Designing a minibinder against a Haemophilus transcriptional activator

The target is a DNA-binding transcriptional activator from Haemophilus, possibly a single domain of it.

Target sequence: MSNKTKDLGSFFQTRKHINATAKRHIAQKALDLLYENAVIGLDASSTSWYFAYLMPNIPCTVVTNSMFNINALVNKSNVKTIVTGGVYSAKYEAFYGPLSEYLLQRLHINFSVFSCSGIDKNGNIWESNELNASLKRKMMEASERAYLLIDSSKFEKTSLIQLADLSKINTHFF

The site is mostly helical. It has an aromatic patch of Trp49, Tyr50, Tyr53 and Phe68, with basic Lys23 and Arg24 on one side and acidic Glu93 on the other. All structures and binding effects here are computed, not measured.

The starting binder has 64 residues: PSEATLKELAEYLAEKGMADEDVADAVEALKNLGPDQAYEFVRGAAKFFDLDVDLDKVKEIVNQ

In silico complex, binder last:
Amino acid sequence: MSNKTKDLGSFFQTRKHINATAKRHIAQKALDLLYENAVIGLDASSTSWYFAYLMPNIPCTVVTNSMFNINALVNKSNVKTIVTGGVYSAKYEAFYGPLSEYLLQRLHINFSVFSCSGIDKNGNIWESNELNASLKRKMMEASERAYLLIDSSKFEKTSLIQLADLSKINTHFF
Amino acid sequence: PSEATLKELAEYLAEKGMADEDVADAVEALKNLGPDQAYEFVRGAAKFFDLDVDLDKVKEIVNQ
């Protein structure tokens, strides 16, 4: 029952000063999900930003609420970027609110990529911020598939808001 | 950015804790970017890699 946790714990003691490297590899692995003409949802996480930055300039559509993601995609002429709009948050450099969520509800997204604040032992996915939680839920609902990109620092952690559970996630990376 | 600018950015990012592998990837990404795009890349990377960078210094480096 706890053998996997014990093995992961030993691994992470060895690797804890290179969390940034693990996050990079997770984003790079997610690039295998890409295909031409896909419609892709990206949340406002820095992990989604790195995914957007690494994306090749292929014909596809990205839906996002994040200014960082818009900036990462601006020179990729074959990528059509749909910005949700809504109320801008300078703190998160992203858009939120009912207008943003209304747009998402009218879109069909092939897959979305997002991050979270933690995953607990029961497979519940947690978020620390209501604006992000609300937007992420709507993006997940609009998506055929939802891919969670997290590193091991998120394991066995809870936060303020229960976002979803792993049964709603097609694949997760760590 | 010029080769000299790329070298200076690489050294700065390494000083701030970016691993050699990530620095190499960053340099490749920066190679064909103009100053404004390079600045925004470093700003995003600092957030992603949890680096405590001086954005004014980054602005100076990319605009030389």

Its second helix presents Glu21, Asp22 and Asp25 to the target's Arg24, and Ala29 to Tyr53. Its third helix lays Phe41, Arg43, Lys47, Phe48 and Phe49 across the aromatic patch. This design is the first running best.

By the model's reckoning, the R43S variant is a weaker binder than the running best. Arg43, in the binder's third helix, rests against the target's Phe68 and forms a salt bridge with Glu93. Serine has neither the reach nor the charge for this, which probably explains why the variant has no reliable placement on the target.

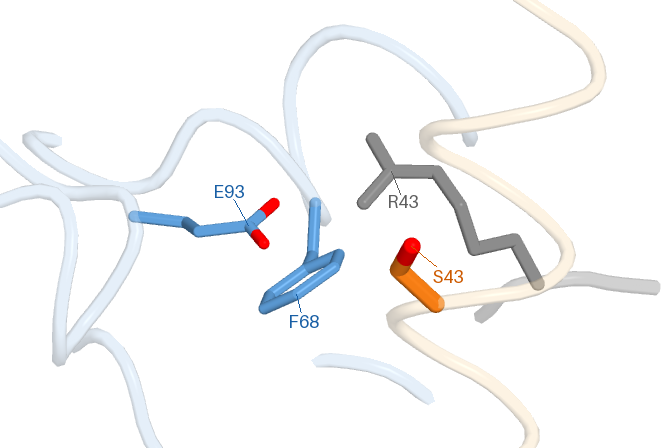
R43S beside the target's Phe68 and Glu93, with the old side chain gray, the new one orange and target residues blue. Here and below, any dashes link polar atoms that lie close in one sampled model; some don't hold up in repeat predictions, and the text doesn't count them.

Assuming the binder acquires A19S, the complex is predicted to be more stable. Ala19, in the loop before the second helix, has no steady contact, and serine only grazes the target's Lys16 and His17. The binder shifts, however: its Gly17 gains a backbone hydrogen bond with the target's Lys16, while its Met18 bonds through the backbone to Arg15 and lies against Ile18. The benefit seems to come from reseating the loop. A19S is carried forward.

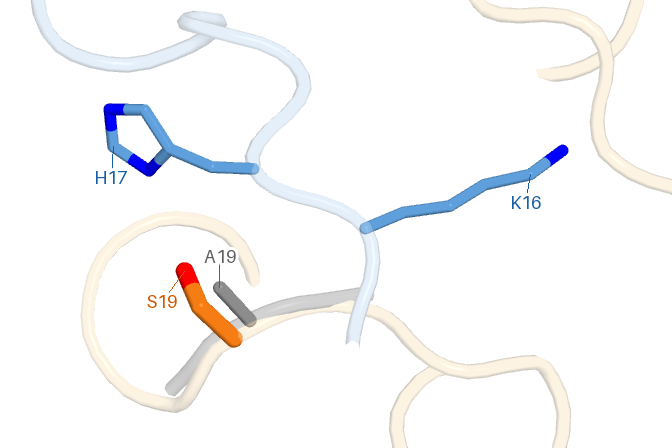
A19S with the target's Lys16 and His17.

M18W, E40L, R43T and F48M together: a far worse binder in the prediction. The swaps alter the loop methionine on the target's Ile18 and three third-helix residues: Glu40, hydrogen-bonded to Asn71; Arg43, paired with Glu93; and Phe48, nestled among Ser45, Ser46, Trp49 and Phe68. The variant cannot be placed with confidence, and no single swap can be blamed.

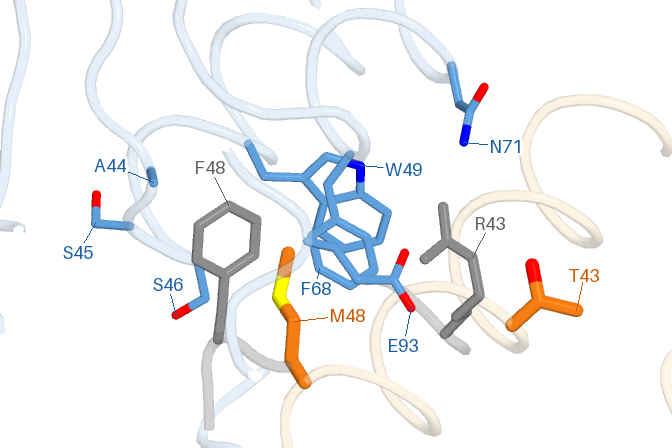
F48M and R43T near the target's Ser45, Ser46, Trp49, Phe68 and Glu93.

Following F48M alone, the modelled complex shows impaired binding. Methionine keeps the target's Ser46, Trp49 and Phe68 but loses Ser45. Elsewhere the binder's Lys47 gains bonds to Ala90 and Glu93 and its Ala45 meets Trp49, while its Met18, Arg43 and Phe49 each lose a contact. A flexible chain probably fills this aromatic recess less well than a flat ring.

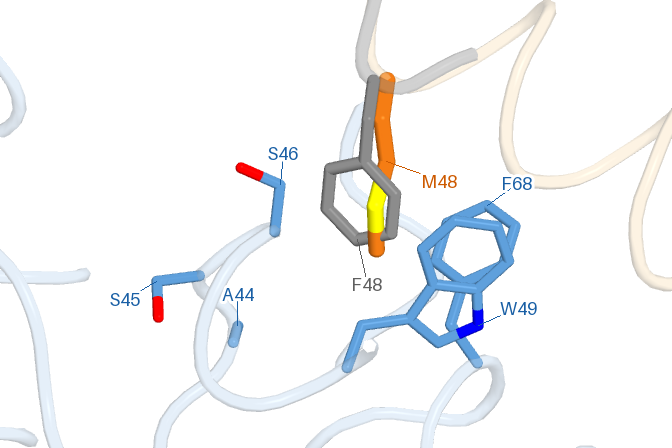
F48M among the target's Ala44, Ser45, Ser46, Trp49 and Phe68.

A29F greatly improves predicted binding. Ala29, in the second helix, now only brushes the target's Arg24, whereas phenylalanine reaches Arg24, Tyr50, Tyr53 and Leu54. Covering that largely nonpolar surface apparently outweighs the loss of hydrogen bonds from the binder's Asp22 and Asp25 and of its Gln37 contact with Asn75. A29F joins A19S in the running best.

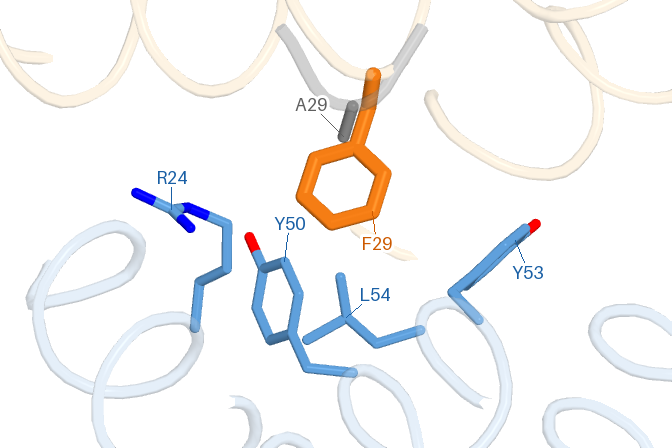
A29F with the target's Arg24, Tyr50, Tyr53 and Leu54.

The G17D variant is, by the model's reckoning, a weaker binder than the running best. The loop glycine lightly touches the target's Lys16, and aspartate adds only a glancing contact with Arg15, forming no salt bridge with either. These contacts do not explain the decline.

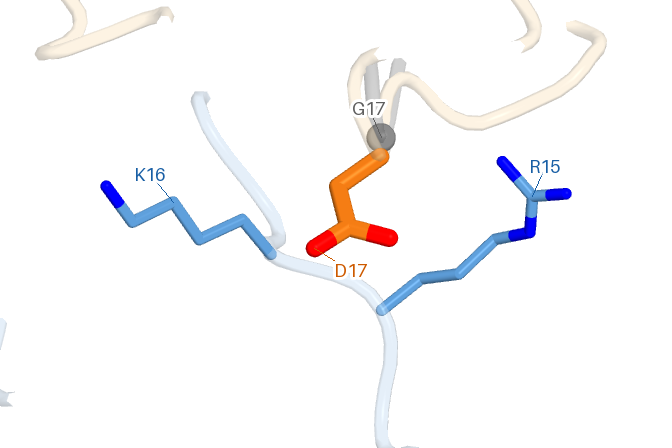
G17D next to the target's Arg15 and Lys16.

If the binder acquires D22N, the complex is expected to be far less stable. Asp22, early in the second helix, sits against the target's Ala20 and hydrogen-bonds to Thr21, including its backbone. Asparagine is about the same size, yet the variant finds no dependable position. The negative charge, or the pair of hydrogen-bond-accepting oxygens, seems to matter on this basic side of the site.

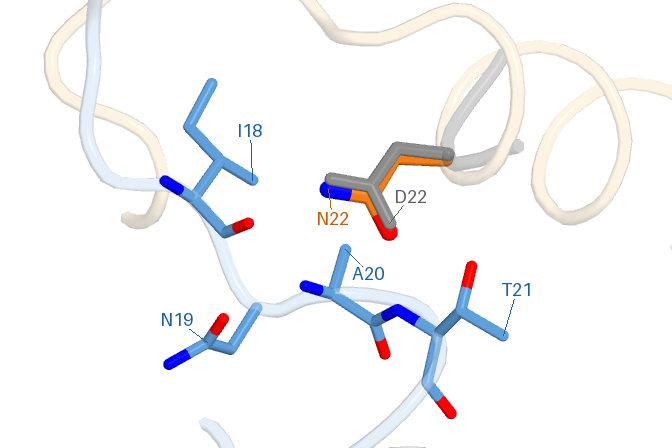
D22N with the target's Ile18, Asn19, Ala20 and Thr21.

E21D, R43E, F48Y and D50E together: a far worse binder, as modelled. Two swaps change the length of acidic residues, Glu21 by the target's Thr21 and Asp50 by Lys16. The others put a negative charge opposite Glu93 and add a hydroxyl to the ring beside Trp49 and Phe68. No convincing complex emerges. Charge repulsion is a plausible cause, but this variant cannot isolate it.

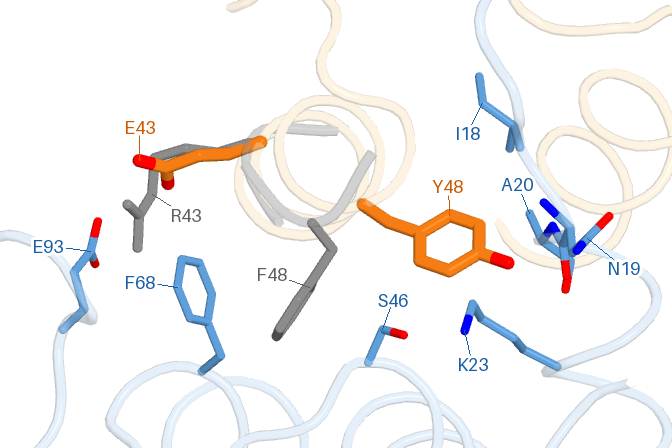
F48Y and R43E with target residues including Lys23, Ser46, Phe68 and Glu93.

Following F48M, this time with Phe29 in place, the computed complex again shows impaired binding. Methionine once more misses the target's Ser45, and the binder's Arg43 leaves Phe68. The same gains at the binder's Ala45 and Lys47 fail to compensate, strengthening the case for a ring here.

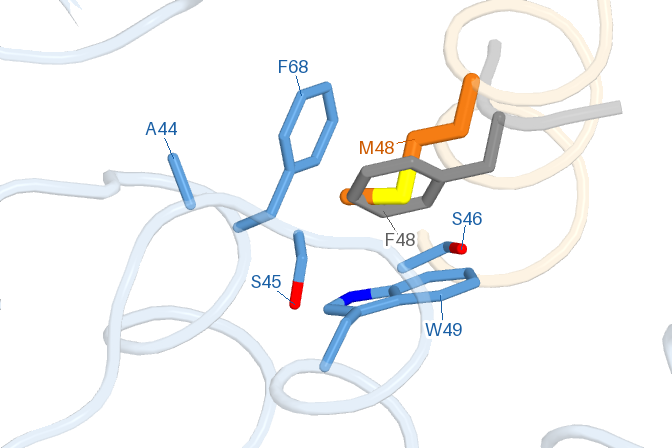
F48M beside the target's Ser45, Ser46, Trp49 and Phe68.

G44H sharply weakens predicted binding. Gly44, in the third helix, just grazes the target's Trp49 and Phe68. With histidine, the model cannot settle on a placement, probably because the ring is too large for the space between the helix and these aromatics.

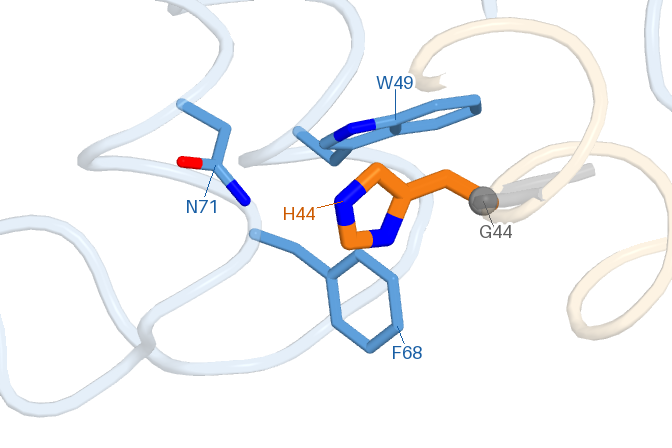
G44H with the target's Trp49, Phe68 and Asn71.

The variant combining G17D, D25S, L33D and G44S is, by the model's reckoning, a stronger binder than the running best. In the loop, Asp17 meets the target's Gln13. In the second helix, Ser25 replaces a salt bridge to Arg24 with a hydrogen bond, and Asp33 brushes Asn75 where leucine had no steady partner. In the third, Ser44 fits against Trp49 and Phe68.

Neighbours adjust too. The binder's Ser19 settles against His17, its Glu21 moves from Thr21 to Arg24, and its Asp22 leaves Ala20 and forms a salt bridge with Arg24. No swap can be credited individually, and G17D was unfavorable alone, so its effect may depend on the others or be outweighed by them. All four are carried forward.

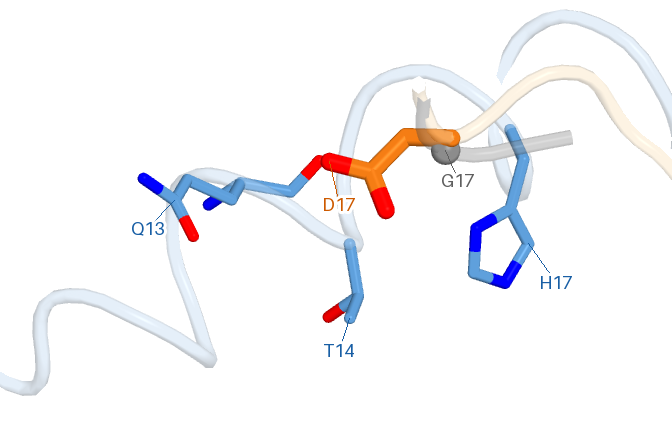
G17D with the target's Gln13, Thr14 and His17.

Assuming the binder acquires R43H, the complex should be less stable, according to the prediction. Histidine only skims the target's Phe68 and Glu93, giving up arginine's salt bridge. The binder's Glu40 also loses its close fit against Asn71, although its Glu21 gains a salt bridge with Arg24. As with serine, a shorter and largely uncharged side chain seems unable to engage Glu93.

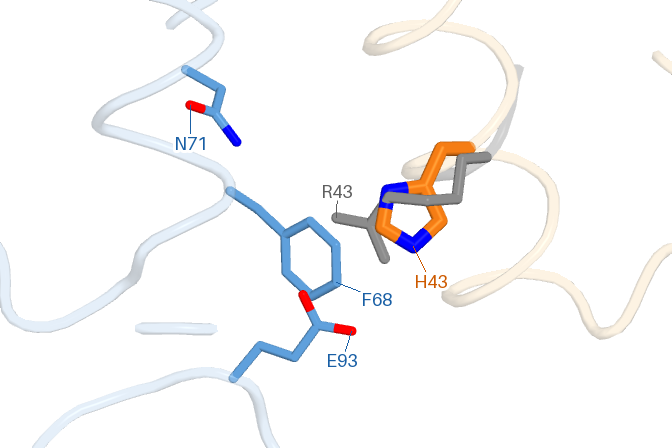
R43H with the target's Phe68, Asn71 and Glu93.

D22G: a far worse binder by computation. Asp22 now pairs with the target's Arg24, and both touches and hydrogen-bonds to Tyr50. Glycine offers no side chain and may also loosen the helix, and the variant's position becomes uncertain. Together with D22N, this points to the carboxylate as an anchor.

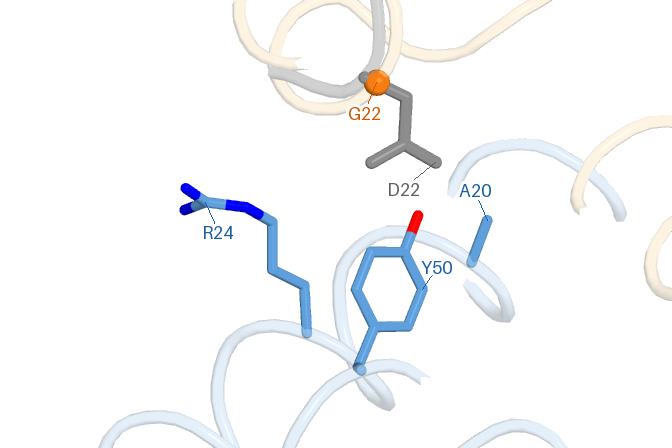
D22G with the target's Ala20, Arg24 and Tyr50.

Following F48V, the modelled complex shows impaired binding. Valine retains the target's Ser46 and Phe68 but reaches neither Ser45 nor Trp49. The binder's Lys47 loses its hydrogen bond to the Lys91 backbone, while its Gln37 gains one to Asn75. As methionine also suggested, being hydrophobic is probably not enough without phenylalanine's size and shape.

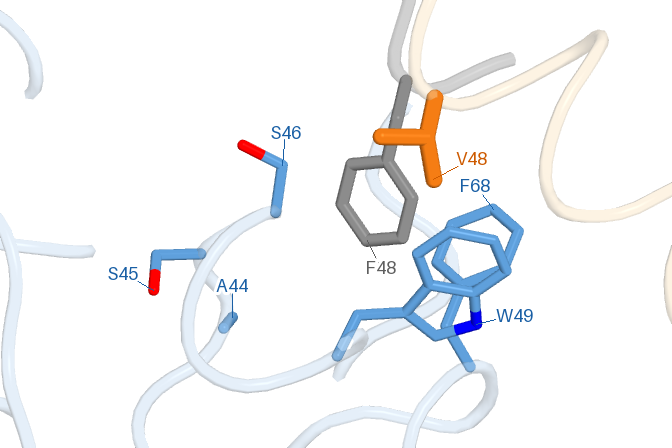
F48V among the target's Ser45, Ser46, Trp49 and Phe68.

S19N has essentially no effect on predicted binding. Asparagine lies against the target's His17 as serine does, and a new salt bridge from the binder's Asp50 to Lys16 brings no clear benefit. Either small polar residue appears to suit this loop position, and Ser19 stays.

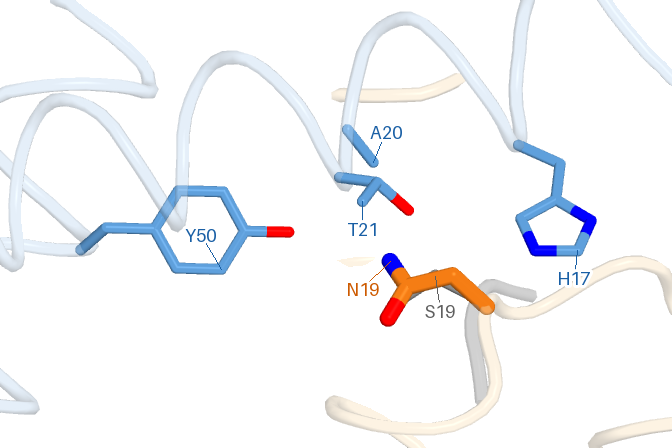
S19N with the target's His17, Ala20, Thr21 and Tyr50.

By the model's reckoning, the F41E variant is a far weaker binder than the running best. Phe41, in the third helix, lies against the target's Trp49 and Tyr53. Glutamate removes that aromatic contact and would put a charge against a nonpolar surface, a likely reason the variant has no trustworthy placement.

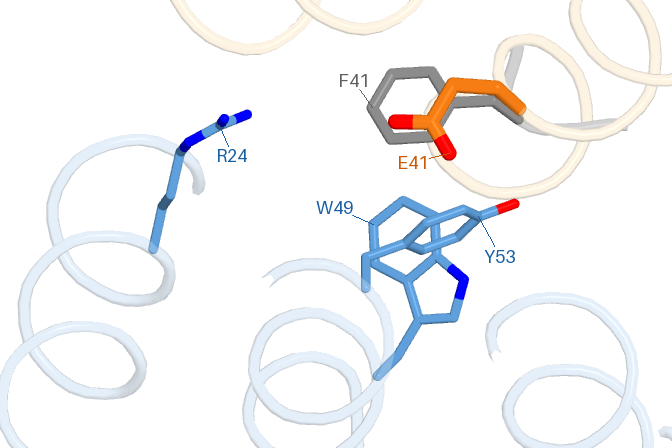
F41E with the target's Arg24, Trp49 and Tyr53.

If the binder acquires Q37L, the complex is expected to be about as stable as before. Gln37, in the third helix, makes only light contact with the target's Asn71, Val74 and Asn75. Leucine does the same and also grazes Tyr53, apparently burying too little at this edge to matter. Gln37 stays.

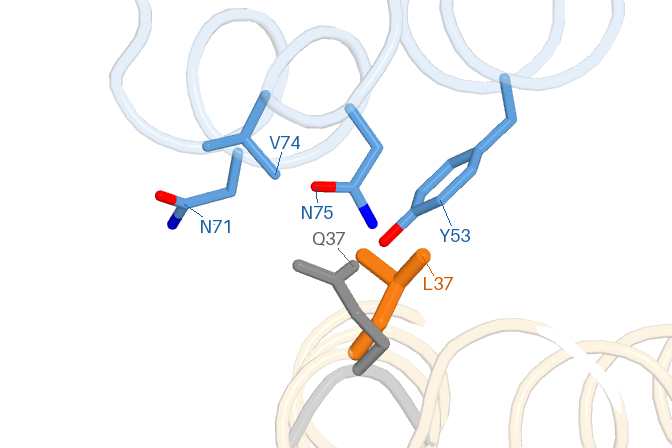
Q37L with the target's Tyr53, Asn71, Val74 and Asn75.

E21D: no appreciable change in predicted binding. Both residues lie against the target's Arg24 and make a backbone hydrogen bond with it, which plausibly leaves side-chain length unimportant at this end of the second helix. Glu21 stays.

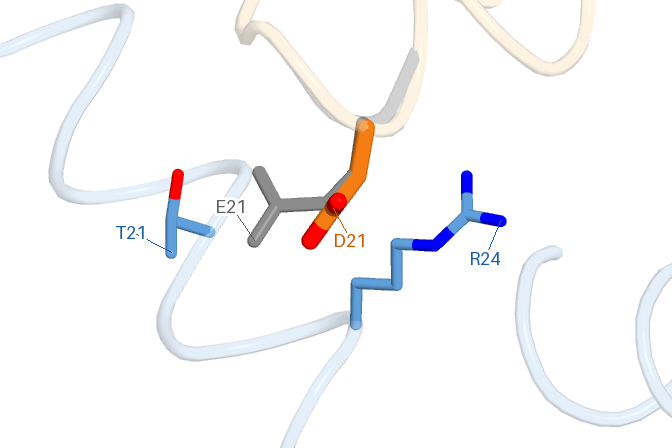
E21D with the target's Thr21 and Arg24.

The best design overall carries G17D, A19S, D25S, A29F, L33D and G44S. It is predicted to bind far better than the starting design, and its interface is modelled with confidence.

Final sequence: PSEATLKELAEYLAEKDMSDEDVASAVEFLKNDGPDQAYEFVRSAAKFFDLDVDLDKVKEIVNQ

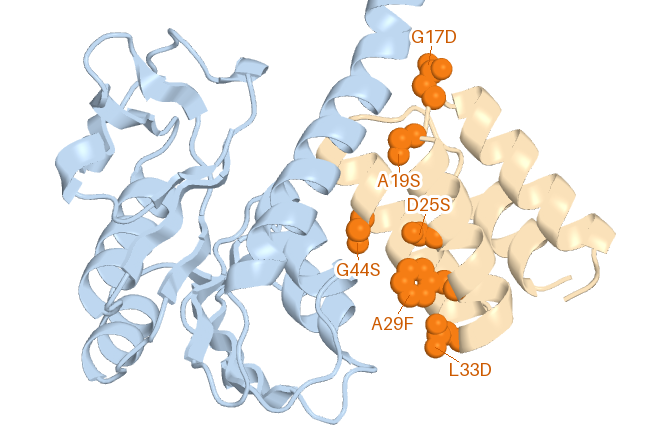
The whole final complex, with the target pale blue, the binder pale orange and the side chains that differ from the start as orange spheres.

The predictions favor aromatic residues over the target's aromatic patch. On the binder, that means Phe41 against Trp49 and Tyr53, and Phe48 against Ser45, Ser46, Trp49 and Phe68. It also means Phe29, the largest gain from a single swap, whose steady partner in the final complex is Tyr53. The binder's Phe49 covers Ala20, Lys23, Ser46 and Tyr50, though it was never varied.

They also favor complementary charges on either side: the binder's Asp22 facing the target's Arg24 and Tyr50, and its long, positive Arg43 reaching Glu93, joined there by Lys47. Binder position 44 appears to need a small residue, glycine or serine, and position 19 a small polar one, serine or asparagine. Positions 21 and 37 tolerate the swaps tried, while Asp17, Ser25, Asp33 and Ser44 are supported as improvements only as a set. The predictions argue against removing the charge at binder position 22 or 43, putting a charge at 41, adding a bulky ring at 44, or trading the ring at 48 for an aliphatic side chain.